Variants of a minibinder against a bacterial ribosomal protein acetyltransferase

The starting design is a helical minibinder of 91 residues that lays its third and fourth helices against the target, a bacterial [ribosomal protein bS18]-alanine N-acetyltransferase.

Target sequence: MNYLLRPMTVEDIMQVVEIEKQSFSTPWSSYAFHCELADNEFAHYLIVTSEESPQKVLGYGGMWIILDEVHITNIAIAPQYRGQKLGEFLLAGMLALALQKKAARITLEVRASNTRAQKLYRKMGFKPAGVRPGYYADTNEDALIMWKELQE

Starting design: GIEELAEKLVRQLLEIEKELSKDSGKKEKQKILDKADRYVEGFVRSAKRLGASNATIRDYLAKVVKRIFELFKKGKREITLVVVFLAKRLR

The two are predicted to dock like this:
């Protein structure tokens, strides 16, 4: 299967919200995604899809690009497509877009307990930079803050 | 209006940055960041009272971050994270 990345459109939002519900205890709403696409000039959202079914959403990632800094807002892969390195594929595409926009650095937050995601982020060059205590409201779990400096 | 609220938030966060730039211990730094959280929460509450949608509020939070970058001519990572954390929680 040949995977592709493309910009999110409003037609994707129903599938995106389903993945949100399956991935997070406090999922973003359809309205929230609509607002990001329509009203937030800093927001950039990518869809993972396949050449065989380009309208099917396999995963998505979003970020705010503000001047030379990128802040990842969402990243998720549909449960049935996990374990196929699509998270790495998506993150690589997000990094490529950040470089295209001439960003100097990119950051994300990850649950302290999510060691698998943390390993991926370290592999991709993110480094720990701090902790936000109790950031995740569902479990009162800490967020690990990670930064990556981007090369020219 | 909401523009004036956003400018007030910028000024409040500039004061937070001044406090953070002092050589403070870990507990004092967290107290300063908790204050920043309260300022951003206050902005969100006031903007909602003016009738702003969550989308509009998120847009203004992003503009606040951009304004801070412009004033310091570089990113202020801890302040930016406080603002983005709250923006992400708007549903």
């Amino acid at each position: 299967m040949n995977y592709l990345l493309r910009p999110m459109t409003v037609e994707d939002i129903m599938q995106v919200v389903e993945i949100e519900k399956q991935s997070f205890s406090t999922p973003w709403s359809s309205y929230a995604f609509h607002c990001e696409l329509a009203d937030n000039e800093f927001a950039h959202y990518l869809i993972v899809t396949s050449e065989e079914s380009p309208q099917k959403v396999l995963g998505y990632g979003g970020m705010w690009i503000i001047l030379d800094e990128v802040h990842i807002t969402n990243i998720a892969i549909a449960p049935q497509y996990r374990g196929q390195k699509l998270g790495e594929f998506l993150l690589a595409g997000m990094l490529a877009l950040a470089l295209q926009k001439k960003a100097a650095r990119i950051t994300l937050e990850v649950r302290a307990s999510n060691t698998r995601a943390q390993k991926l982020y370290r592999k991709m060059g993110f480094k720990p930079a701090g902790v936000r205590p109790g950031y995740y409201a569902d479990t009162n779990e800490d967020a690990l803050i990670m930064w990556k400096e981007l090369q020219e | 209006g909401i523009e004036e609220l956003a400018e007030k938030l910028v000024r409040q966060l500039l004061e937070i940055e001044k406090e953070l730039s002092k050589d403070s211990g870990k507990k004092e730094k967290q107290k300063i960041l908790d204050k920043a959280d309260r300022y951003v929460e206050g902005f969100v509450r006031s903007a909602k009272r003016l009738g702003a949608s969550n989308a509009t509020i998120r847009d203004y939070l992003a503009k606040v971050v951009k304004r801070i970058f412009e004033l310091f001519k570089k990113g202020k990572r801890e302040i930016t994270l406080v603002v983005v954390f709250l923006a992400k929680r708007l549903r």

The binder's helix 3 covers a largely hydrophobic patch, with R58, A62, V65, K66 and F69 spread over the target's F42, W64, I66 and L67. Helix 4 crosses the target's strands, where binder V84 meets target W64 and H71, and binder F85 and K88 both reach target E109. Binder D37, on helix 2, pairs with target R132, and the binder's terminal R91 rests against target T26 and W28.

All structures and outcomes here come from computation, and none is measured in an experiment. Each mutant carries a single change to the incumbent, the best binder design so far.

The first mutant changes K to S at position 88, and predicted affinity decreases. The lysine extends from helix 4 to form a salt bridge with target E109 and a hydrogen bond to the backbone of target I72. The mutant cannot be placed reliably on the target, but serine is uncharged and probably too short to keep either interaction.

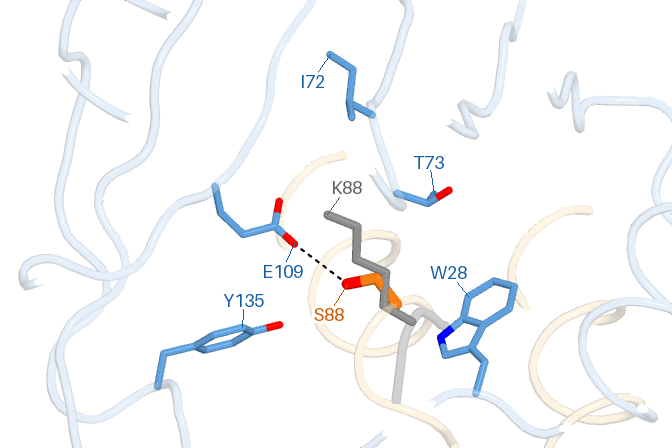
K to S at position 88, with the old side chain in gray, the new one in orange, and target W28, I72, T73, E109 and Y135 in blue. Each close-up shows one of several predicted models, with close polar atoms joined by dashes; the text follows the consensus of the predictions, so the two can differ.

With R to N at position 58, the design is predicted to bind much more weakly. This helix 3 arginine lies against target W64, and its long stem and flat, charged tip both suit an indole ring. Asparagine presumably offers too little reach and surface, although the mutant's binding geometry is too uncertain to confirm that.

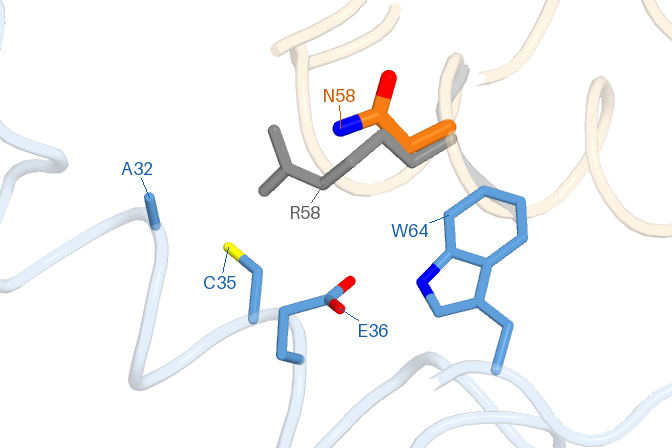
R to N at position 58, overlaid on the incumbent's pose, with target A32, C35, E36 and W64.

Changing G to A at position 75 has a strongly negative predicted effect. The glycine sits in the loop between helices 3 and 4 and makes no consistent contact with the target, and the mutant has no dependable placement, so contacts do not explain the loss. The turn may need a backbone conformation that glycine adopts more easily.

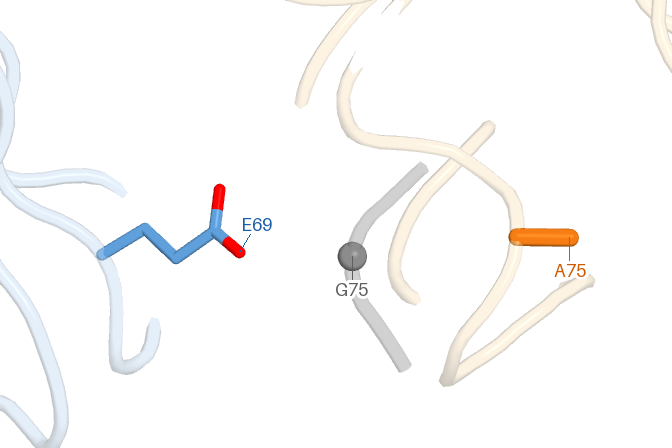
G to A at position 75, overlaid on the incumbent's pose, with target E69.

For F to I at position 69, predicted affinity decreases sharply. The phenylalanine, late in helix 3, leans on target L67, while the isoleucine mutant yields no trustworthy complex. Both residues are hydrophobic, so the likely trouble is shape: isoleucine branches right beside the backbone, which restricts how it fits in a helix and against a neighbour.

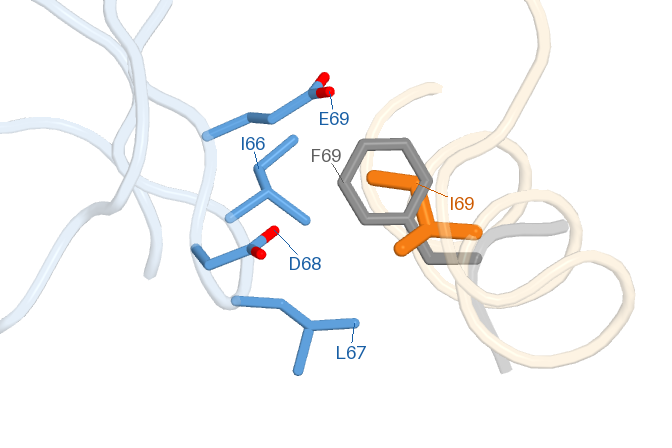
F to I at position 69, overlaid on the incumbent's pose, with target I66, L67, D68 and E69.

The mutant with K to N at position 88 is predicted to bind more weakly. Its position on the target is unresolved, as with serine. Asparagine can donate hydrogen bonds, but the two results suggest that polarity alone is insufficient, and that engaging target E109 and the I72 backbone takes lysine's length, its charge or both.

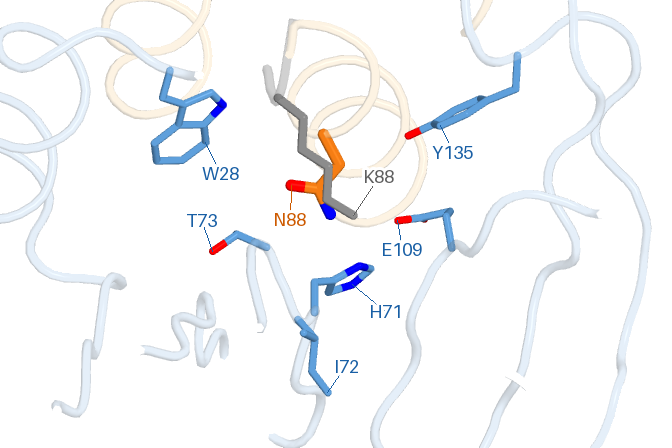
K to N at position 88, with target W28, H71, I72, T73, E109 and Y135.

Next comes K to T at position 66, and the predicted effect is negative. This helix 3 lysine lies against target F42, probably using its methylene chain as a hydrophobic surface. The mutant's contacts cannot be read with confidence, but threonine is shorter and less favourable in a helix, and either could matter.

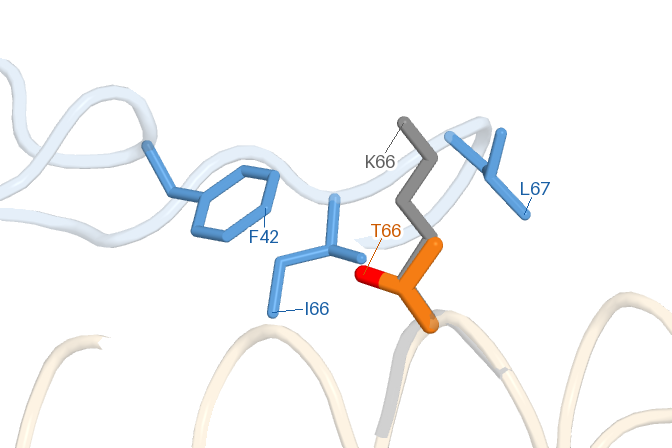
K to T at position 66, overlaid on the incumbent's pose, with target F42, I66 and L67.

Changing V to Y at position 65 brings a large decrease in predicted affinity. Valine makes a compact hydrophobic contact from helix 3 to target I66. With tyrosine, no convincing bound arrangement emerges, plausibly because the bulky ring keeps the helix from seating.

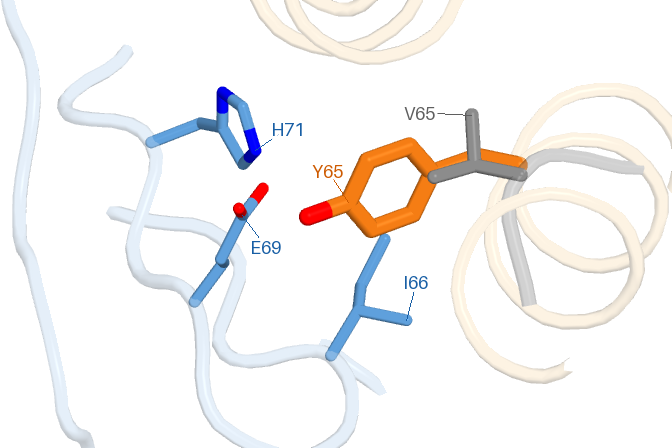
V to Y at position 65, overlaid on the incumbent's pose, with target I66, E69 and H71.

With D to K at position 37, the predicted effect is neutral. The aspartate's salt bridge to target R132 disappears, and the lysine finds no lasting partner. Since even a charge reversal is tolerated, the pair seems to contribute little. The starting design remains the incumbent.

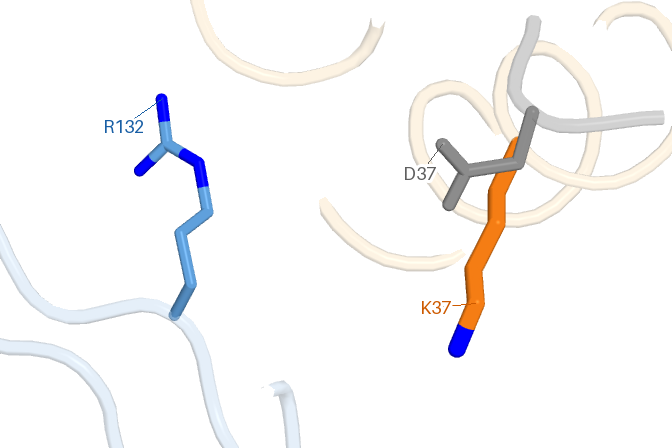
D to K at position 37, with target R132.

For F to L at position 69, predicted affinity increases greatly. Where phenylalanine touches target L67, leucine touches both I66 and L67. Given the poor result with isoleucine, which is the same size, the gain probably comes from shape. Leucine branches one carbon farther out, sits comfortably in a helix and may nestle between the two aliphatic side chains better than a flat ring. This mutant becomes the incumbent, and L69 is carried forward.

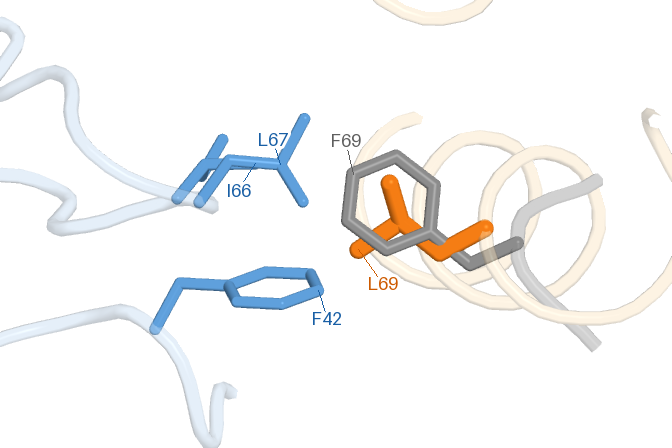
F to L at position 69, with the previous binder overlaid on the new pose, beside target F42, I66 and L67.

Changing D to R at position 59 leaves predicted affinity about the same. The aspartate on helix 3 only grazes target D39 and N40, whereas arginine contacts target C35 and D39 and forms a salt bridge with the latter. The cost of ordering and desolvating a flexible side chain may cancel that attraction. The change is not kept.

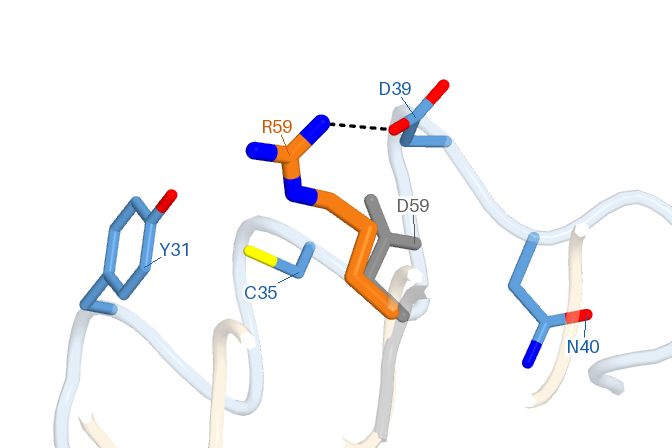
D to R at position 59, with target Y31, C35, D39 and N40.

The mutant with L to M at position 81 is predicted to bind far more weakly. Leucine on helix 4 rests against target W147, but methionine holds no stable contact. Binder L69 also loses target I66, and binder F85 loses target I145, which suggests that this modest substitution disturbs the seating of both helices.

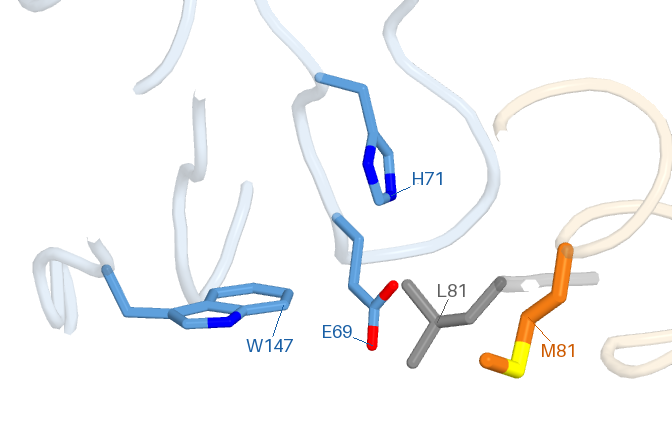
L to M at position 81, with target E69, H71 and W147.

With R to Y at position 77, the predicted effect is negative. The arginine, early in helix 4, sits close to the like charge of target R105. Tyrosine removes that pairing, contacts target L67 and E69, and hydrogen bonds to target D68. Those local contacts do not explain the decline, but binder L69 loses its contact with target I66, so accommodating the ring may compromise the neighbouring hydrophobic fit.

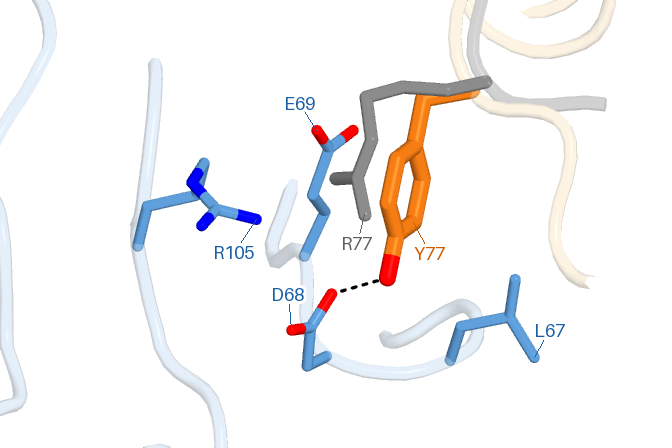
R to Y at position 77, with target L67, D68, E69 and R105.

On changing R to L at position 91, predicted affinity decreases steeply. The terminal arginine lies against target T26 and W28 and hydrogen bonds to the T26 backbone, while leucine makes no persistent contact. Elsewhere, binder A55, A87 and K88 lose their packing against target Y31, W64 and E109 respectively, although binder L81 picks up target T107. The arginine appears to anchor this end of the interface.

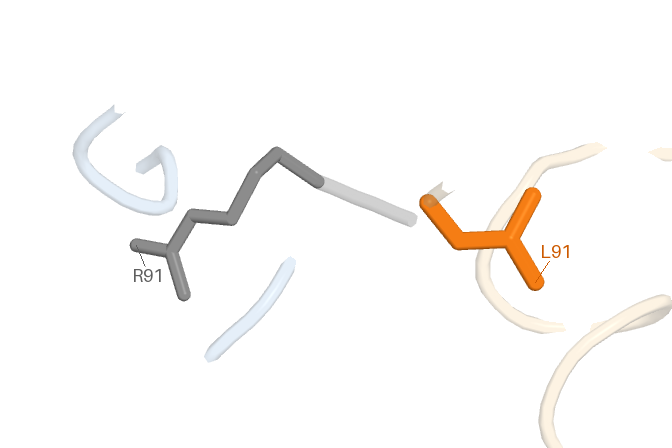
R to L at position 91, with the incumbent overlaid on the mutant's pose.

The mutant with L to R at position 81 is predicted to bind more tightly. Arginine preserves the contact with target W147 that methionine loses, and adds a salt bridge to target E69, despite the nearby positive charge of target R105. Its stem probably stands in for leucine while its tip reaches the acid. Farther along the helix, binder R89 gains a hydrogen bond to the backbone of target G134, and binder K88 loses packing against target E109 but retains the salt bridge. This mutant, carrying L69 and R81, becomes the incumbent.

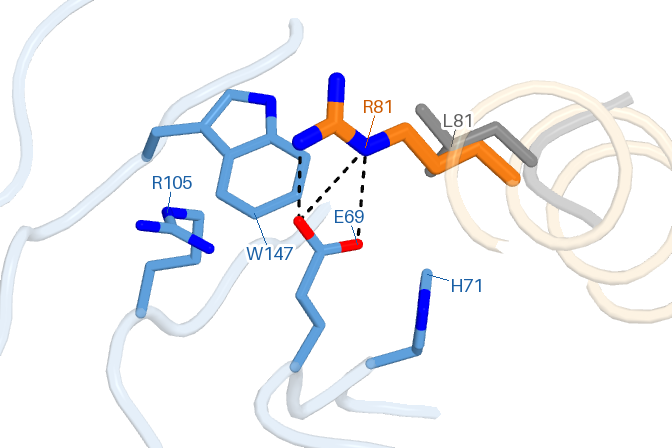
L to R at position 81, with target E69, H71, R105 and W147.

For D to Q at position 37, predicted affinity is essentially unchanged. Glutamine gives up the salt bridge to target R132 without a steady replacement, and the hydrogen bond from binder R89 to target G134 also goes. This agrees with the lysine result and suggests that neither interaction is essential. The incumbent keeps D37.

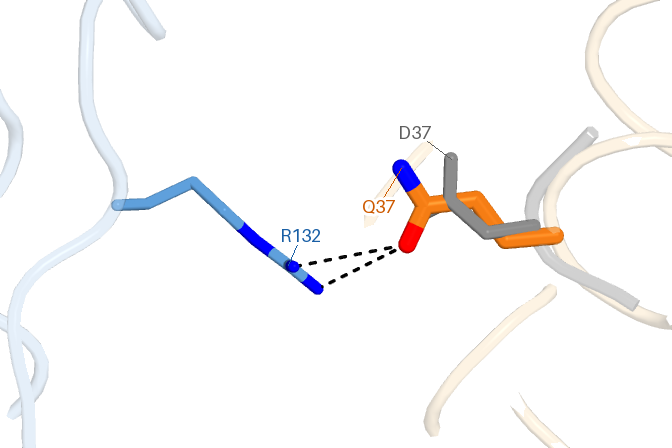
D to Q at position 37, with target R132.

Changing F to K at position 85 has a neutral predicted effect. The phenylalanine on helix 4 contacts target E109, R132, Y135 and I145, and its backbone hydrogen bonds to Y135. Lysine retains only target R132, where it brings like charges together. The contacts do not account for this tolerance, and the incumbent stays as it is.

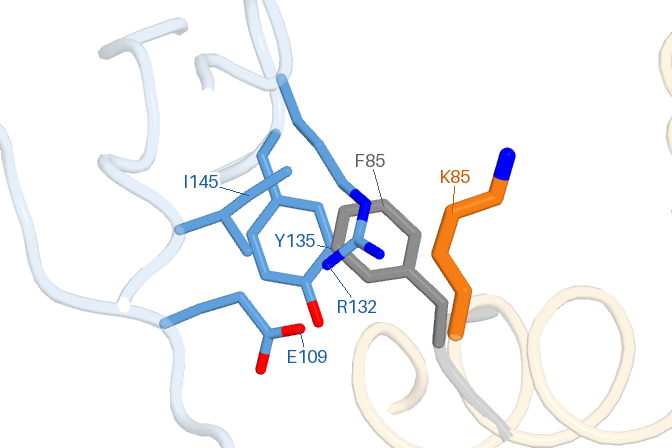
F to K at position 85, with target E109, R132, Y135 and I145.

With R to K at position 58, predicted affinity decreases. In the incumbent, the arginine spans target W28 and W64, but lysine touches only W28. Charge is preserved, so this result and the asparagine mutant together point to arginine's reach and broad guanidinium group as the useful features.

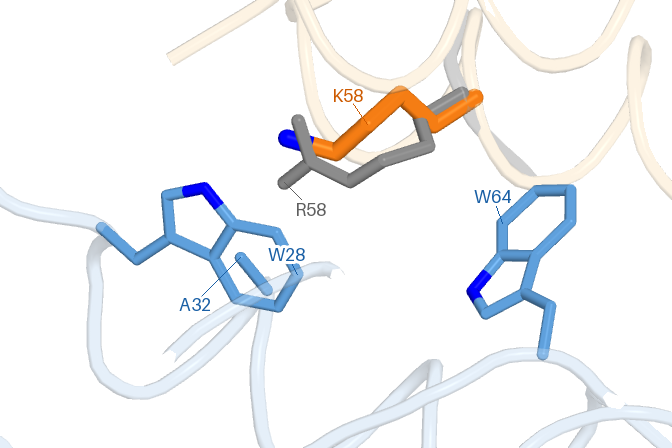
R to K at position 58, with target W28, A32 and W64.

The best design of the series combines F to L at position 69 with L to R at position 81. It is predicted to bind much more tightly than the starting design, and its interface is modelled with confidence.

Final design: GIEELAEKLVRQLLEIEKELSKDSGKKEKQKILDKADRYVEGFVRSAKRLGASNATIRDYLAKVVKRILELFKKGKREITRVVVFLAKRLR

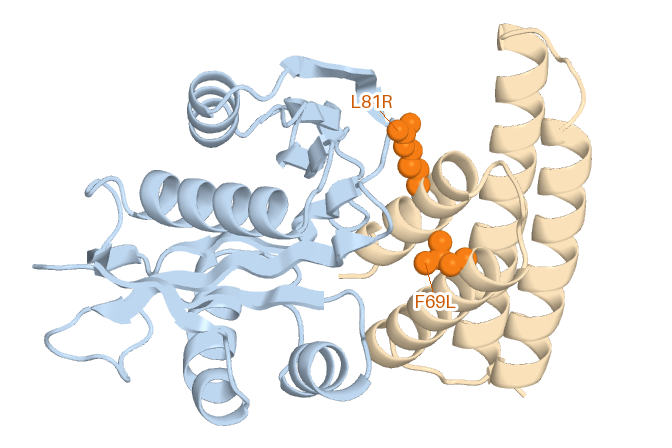
The whole final complex, with the target in pale blue, the binder in pale orange, and the side chains that differ from the start as orange spheres.

The predictions favor a binder whose helix 3 fits closely over the target's F42, I66 and L67. That means leucine at binder position 69 in preference to phenylalanine or isoleucine, compact valine over tyrosine at 65, and long lysine over threonine at 66. The loop that follows does better with glycine at 75 than with alanine.

They also favor long, positively charged side chains where these can make two interactions at once. Binder R58 bridges target W28 and W64, binder R81 joins target W147 and E69, binder K88 links target E109 with the I72 backbone, and binder R91 holds target W28 and the T26 backbone. The substitutions to avoid are asparagine or lysine at 58, methionine at 81, short polar residues at 88, leucine at 91 and tyrosine at 77. Binder positions 37, 59 and 85 tolerate the changes tried, so an extra salt bridge or a broad contact is not enough by itself to raise predicted affinity. What seems to count most is a well-shaped hydrophobic fit, supported by long basic side chains that reach the target's tryptophans, glutamates and backbone.